# Reading side-chain swaps in a minibinder against a limpet CARD protein

The target is a CARD domain-containing protein from the limpet Patella caerulea, and the sequence may represent just one domain of it.

Target sequence: MATEDERSRGRMNDSDYDVIQRNTPYLREQLIGKDIVDIMFAKHIINRDQVVEVDKQMKKSRPEGIRVLLGFLMDSGGVNAMEPFIECLNDAGFKHVADKLKRDRQVTADAKYVD

Its site is mostly helical, mixing acidic residues (D35, D38, D55, E87, D91), basic ones (K34, K43, R48) and nonpolar ones (I39, F41, A42, V51).

Starting 63-residue minibinder: SLAQPLRDELEVVRRILRLYERLLRIYEANGGRISPESYARFRAGIRAERARENELERLIAAA

The two are predicted to dock like this:
Amino acid sequence: MATEDERSRGRMNDSDYDVIQRNTPYLREQLIGKDIVDIMFAKHIINRDQVVEVDKQMKKSRPEGIRVLLGFLMDSGGVNAMEPFIECLNDAGFKHVADKLKRDRQVTADAKYVD
Amino acid sequence: SLAQPLRDELEVVRRILRLYERLLRIYEANGGRISPESYARFRAGIRAERARENELERLIAAA
């Protein structure tokens, strides 16, 4: 019940969801450290309980912690969560990751508007 | 134990406070790289996390 209320922010839109899903192996490899998690909290993409859960999972397995983080982003970060997520990546020092997601996002968007 | 979830949360709160302090130092060094609205939001966030830190410390001490 509380978990479902915490998801009121909403699921990421389908296009951006797909971009994150396709890039999950890359993101699991590239996202090291906890700054990205904490910045996502500071930008209101995830709440404190979600940070605690990601932190717990990262102590067991860093790649699994990142997978859990991406799940929260995609399922409850909000329809337009990609924009603040890209900002978080830049703020956390992952500009190369942010740039890749921007490119893949644009490719996906261009494919949608083919005349 | 029941105190362990409180300690886990306290660790997160303290880490976020250190992050906020680092971000503010970057803002000050770069002459307002963060907009005034974002700066105010960070300051409000710091106040909220300090309040939570104090509450957690009280709860852990009472455990």

All structures and binding effects here are computed, not measured. A script chooses the swaps, and each variant is compared with the template, the best design so far. Swaps always refer to the binder, and target residues are marked as such.

## V13Y and Y20F

Q: What follows from these swaps in helix 1?

A: The variant underperforms badly in silico. V13 only grazes target R48, while Y20 rests against target A42. The variant has no reliable pose, so neither the added bulk nor the missing hydroxyl can be singled out.

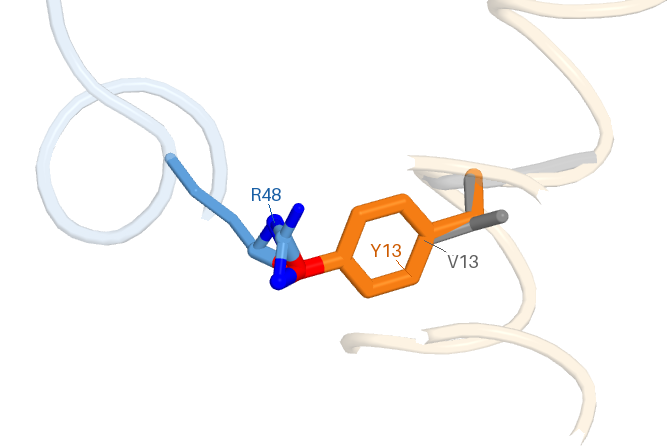
V13Y beside target R48, with the old side chain gray, the new one orange and target residues blue. Each close-up shows one of several predicted models, with close polar atoms joined by dashes; the text follows the consensus of the predictions, so the two can differ.

## V13R and R15K

Q: How does this pair of basic side chains fare?

A: Predicted binding is much weaker, with no trustworthy pose. R15 forms salt bridges with target D38 and D55, which the shorter lysine may struggle to span. R13 could also repel target R48.

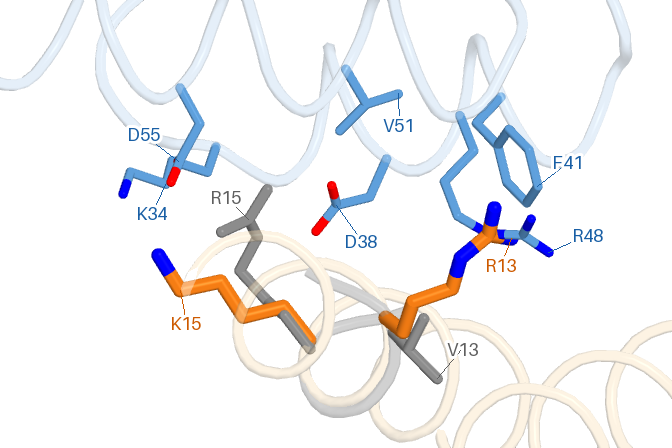
R15K and V13R overlaid on the template's pose, near target D38, R48 and D55.

## L6Y, F42Y and I46F

Q: What do these aromatic swaps do?

A: The modelled interface improves, and the variant becomes the template. F42 has no lasting contact, whereas Y42 lies against target A42, K43 and D91 and hydrogen-bonds to D91. Binder L23 also gains target I39, and binder R33 reaches target D91. Positions 6 and 46 stay off the interface, making the new hydroxyl a plausible but unisolated cause.

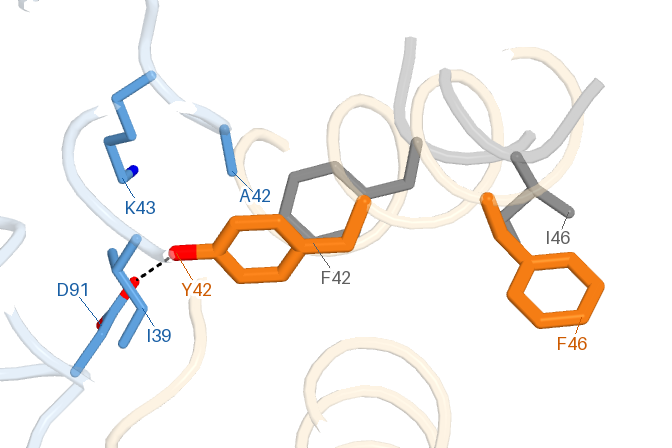
F42Y and I46F with target I39, A42, K43 and D91.

## R25A and R41E

Q: What happens when these arginines are replaced?

A: This variant outperforms the template by a wide margin in silico and replaces it. R41 puts a positive charge beside target K43, where E41 makes a salt bridge. Turning repulsion into attraction probably explains the gain, although R25A, away from the target, may contribute.

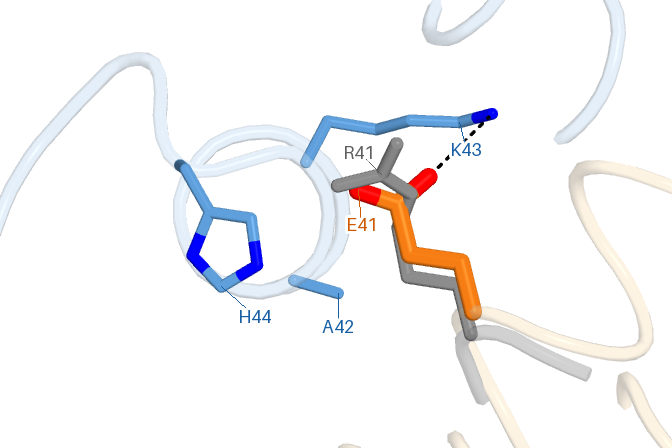
R41E with target A42, K43 and H44.

## L23H and S35Y

Q: How do rings fare here in helix 1 and the loop?

A: The variant is less likely to bind, by the model. L23 touches target I39, but the more polar H23 does not, and binder R33 and I34 lose target D91. Position 35 makes no stable contact either way. Lost nonpolar packing is a reasonable explanation.

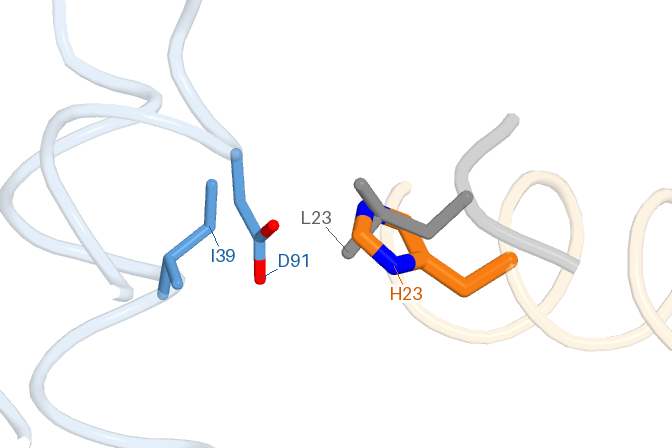
L23H with target I39 and D91.

## L24I and N30G

Q: What comes of pairing these helix 1 and loop swaps?

A: Predicted binding is stronger, and both swaps enter the template. Neither position holds a contact before or after, and binder I34 loses target D91. The contacts do not explain the gain.

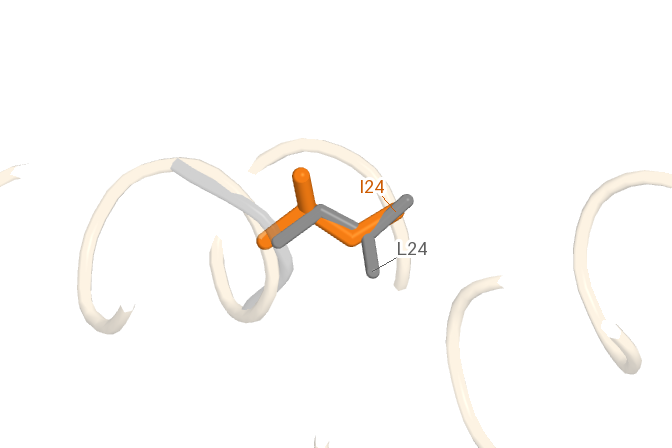
L24I, with no target residue near enough to draw.

## E41M and E49R

Q: What is the effect of exchanging these helix 2 glutamates?

A: The modelled interface deteriorates sharply, leaving no dependable pose. E41 pairs with target K43, and E49 with target R48. Methionine cannot form a salt bridge and arginine reverses the charge, so both swaps may hurt.

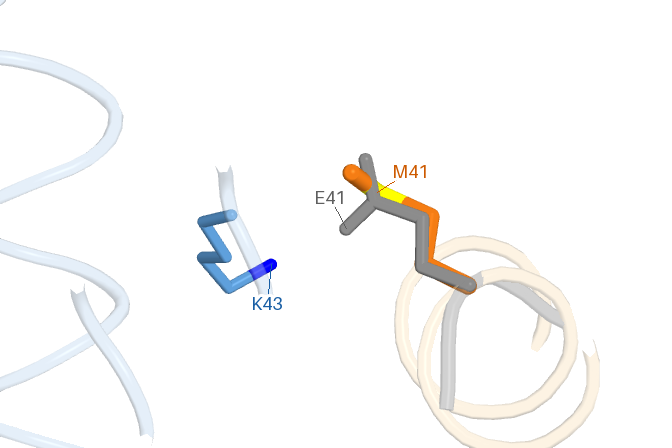
E41M overlaid on the template's pose, beside target K43.

## S38T and R52F

Q: How does helix 2 respond to these swaps?

A: In silico, the variant underperforms heavily. T38 keeps the serine's hydrogen bond to target K43, and F52 packs against target R48 where R52 brought a like charge. Both look harmless locally, but binder R33 loses its backbone hydrogen bond to target N90 and binder Y42 leaves target I39, which may account for the drop.

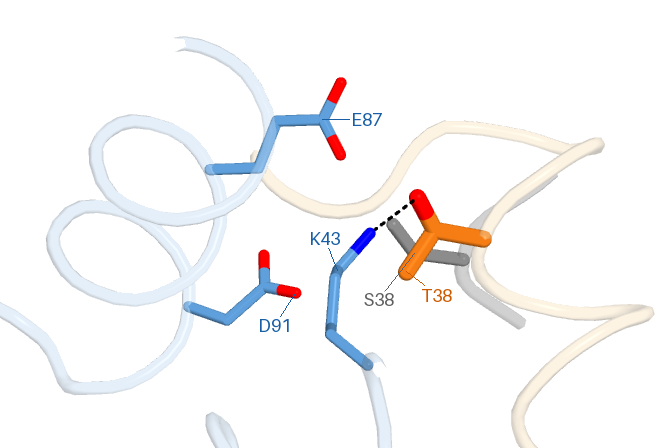
S38T with target K43, E87 and D91.

## R15Q, L19H and R33N

Q: What do these polar replacements bring?

A: By the model, binding is far less likely, and no pose is convincing. In the template, R15 bridges target D38 and D55, L19 lies across target D35, D38 and I39, and R33 hydrogen-bonds to target N90 and D91. Disturbing any of them could be responsible.

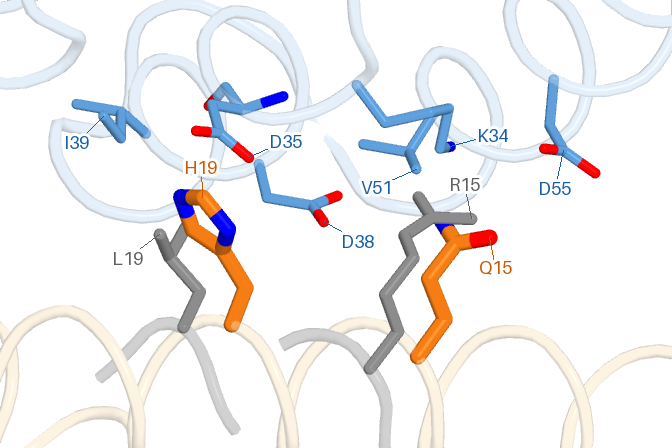
L19H and R15Q with target D35, D38, I39 and D55.

## E9S, Y20S and L23M

Q: What results from these swaps along helix 1?

A: Predicted binding is about the same, and the template stays. The serines give up E9's salt bridge to target R48 and Y20's contact with target A42. M23 keeps target I39 and adds target D91, while binder S35 gains a hydrogen bond to target E87. The lost contacts may be minor, or the new ones may compensate.

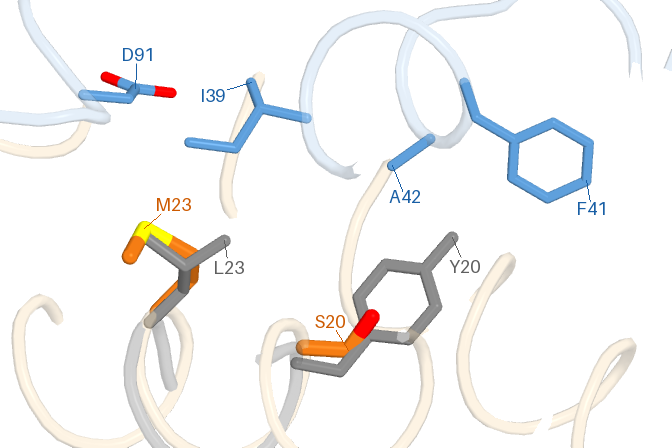
L23M and Y20S with target I39, F41, A42 and D91.

## I16V and L19H

Q: How do valine and histidine fare midway along helix 1?

A: The modelled interface deteriorates greatly. The shorter V16 keeps target D38 but loses target F41. H19 hydrogen-bonds to target D38 yet gives up leucine's contact with target I39. A new polar bond apparently cannot make up for lost nonpolar packing.

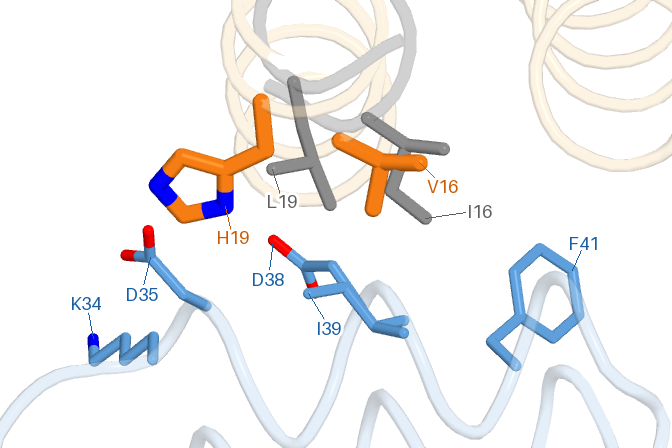
L19H and I16V with target D38, I39 and F41.

## S38E, E41M and E49Q

Q: What does redistributing charge on helix 2 do?

A: Predicted binding is far weaker. E38 trades serine's hydrogen bond to target K43 for a salt bridge, but sits near the acidic target E87. M41 and Q49 touch target H44 and F41, respectively, instead of pairing with target K43 and R48. The new bridge seems a poor substitute.

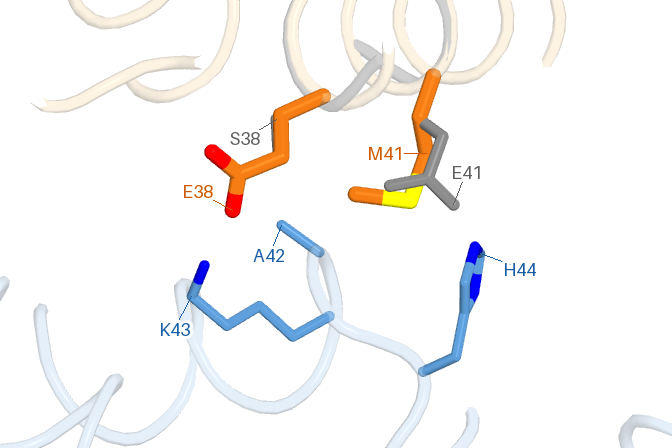
S38E and E41M near target A42, K43 and H44, with the old binder overlaid on the new pose.

## R15E and R22V

Q: How does the design respond to changing these helix 1 arginines?

A: It underperforms severely in silico. The binder adopts a different pose, without R15's salt bridges to target D38 and D55 or R22's to target D35. This acidic patch probably repels glutamate, and valine offers it no charge.

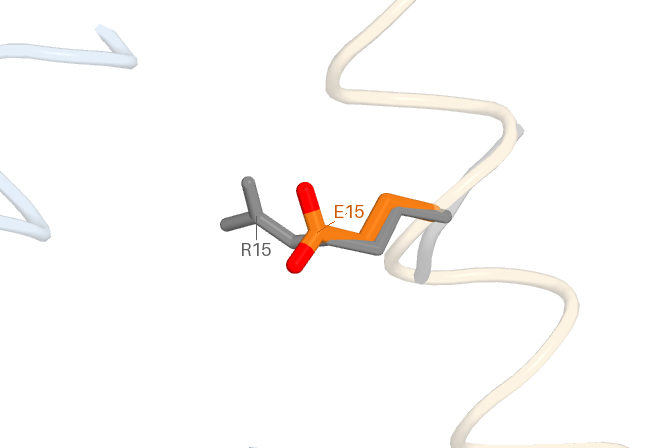
R15E, with the old binder overlaid on the new pose and no target residue near enough to draw.

## L19F, R33L and E41I

Q: What do these nonpolar replacements do?

A: The model rates binding as much less likely. F19 keeps leucine's partners, target D35, D38 and I39. However, L33 loses the hydrogen bonds to target N90 and D91, and I41 merely brushes target A42 instead of pairing with target K43. These polar losses are the likelier cause.

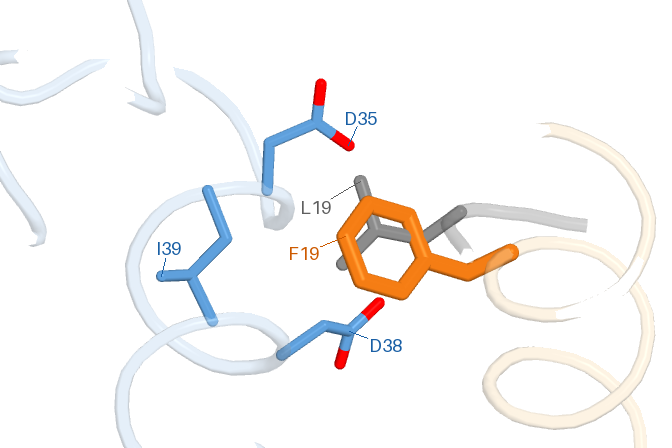
L19F with target D35, D38 and I39.

## S38D and Y42F

Q: What happens with aspartate and phenylalanine on helix 2?

A: The modelled interface deteriorates markedly. D38 replaces a hydrogen bond to target K43 with a salt bridge, but the pose shifts. F42 only skims target A42, lacking tyrosine's hydrogen bond to target D91 and its wider packing. This suggests the hydroxyl helps seat the ring, though D38 may share the blame.

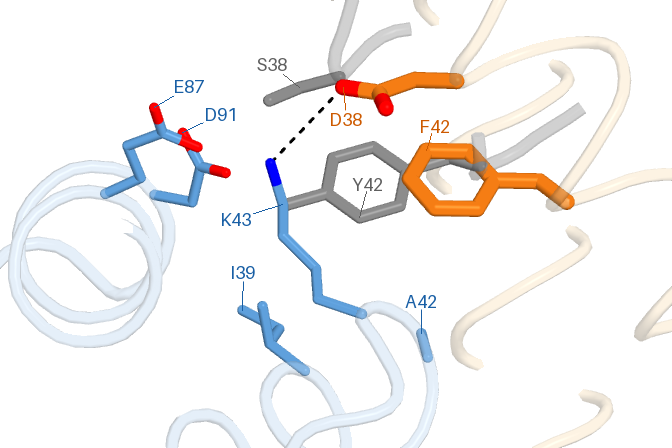
Y42F and S38D with target I39, A42, K43, E87 and D91.

## Y42V and R52W

Q: How do these changes in side-chain size fare?

A: Predicted binding is much weaker, and no credible pose emerges. Valine has neither Y42's reach across target I39, A42 and K43 nor its hydroxyl for target D91. Tryptophan removes a like charge near target R48, but its bulk may be unwelcome.

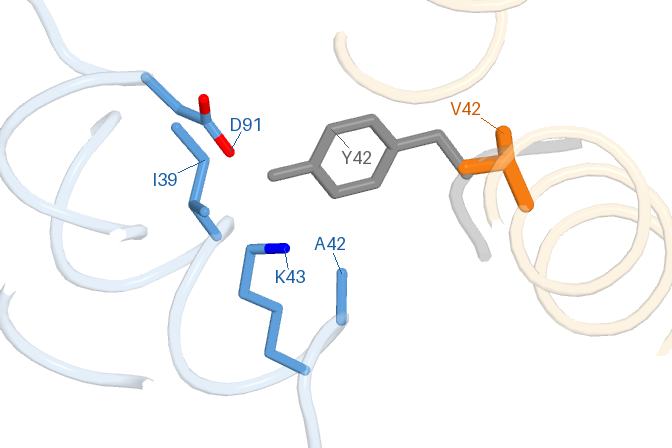
Y42V with target I39, A42, K43 and D91.

## L23Y and E49A

Q: What follows from enlarging one side chain and trimming another?

A: The variant underperforms by a large margin in silico. Y23 keeps target I39, adds target D91 and A92, and hydrogen-bonds to target D35. Meanwhile, A49 loses the salt bridge to target R48, and binder Y42 leaves target I39. The lost bridge or crowding by Y23 may outweigh the extra contacts.

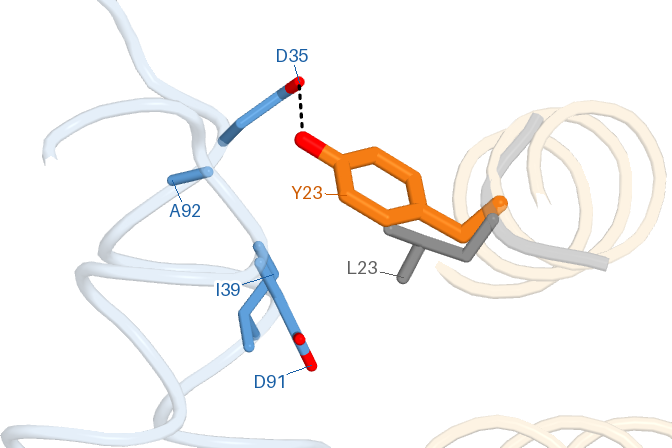
L23Y with target D35, I39, D91 and A92.

## What this target wants

The best design carries L6Y, L24I, R25A, N30G, R41E, F42Y and I46F. Its modelled interface is confident, and it far outperforms the start in silico.

Final sequence: SLAQPYRDELEVVRRILRLYERLIAIYEAGGGRISPESYAEYRAGFRAERARENELERLIAAA

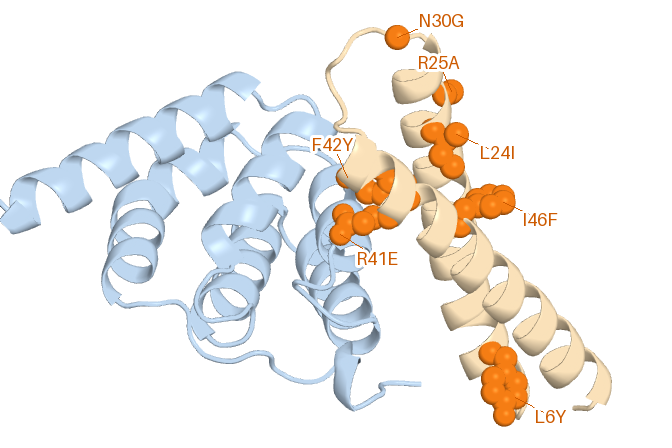
The final complex, with the target pale blue, the binder pale orange and side chains changed from the start as orange spheres.

Because swaps come in groups, individual roles remain inferences. The predictions favor matched charges: binder R15 and R22 facing target D35, D38 and D55, and binder E41 and E49 facing target K43 and R48. Between these, they favor aliphatic side chains at binder positions 16, 19 and 23, covering target I39 and F41, with methionine apparently tolerated at 23.

They also favor binder Y42 bonding to target D91, binder R33 bonding to target N90 and D91, and the small binder S38 beside target K43. Binder E9 and Y20 appear more negotiable.

The predictions argue against neutralizing or reversing the main charge pairs, placing histidine at binder position 19 or 23, and stripping binder Y42 of its hydroxyl or ring. Extra contacts offer little when they come at the cost of these interactions.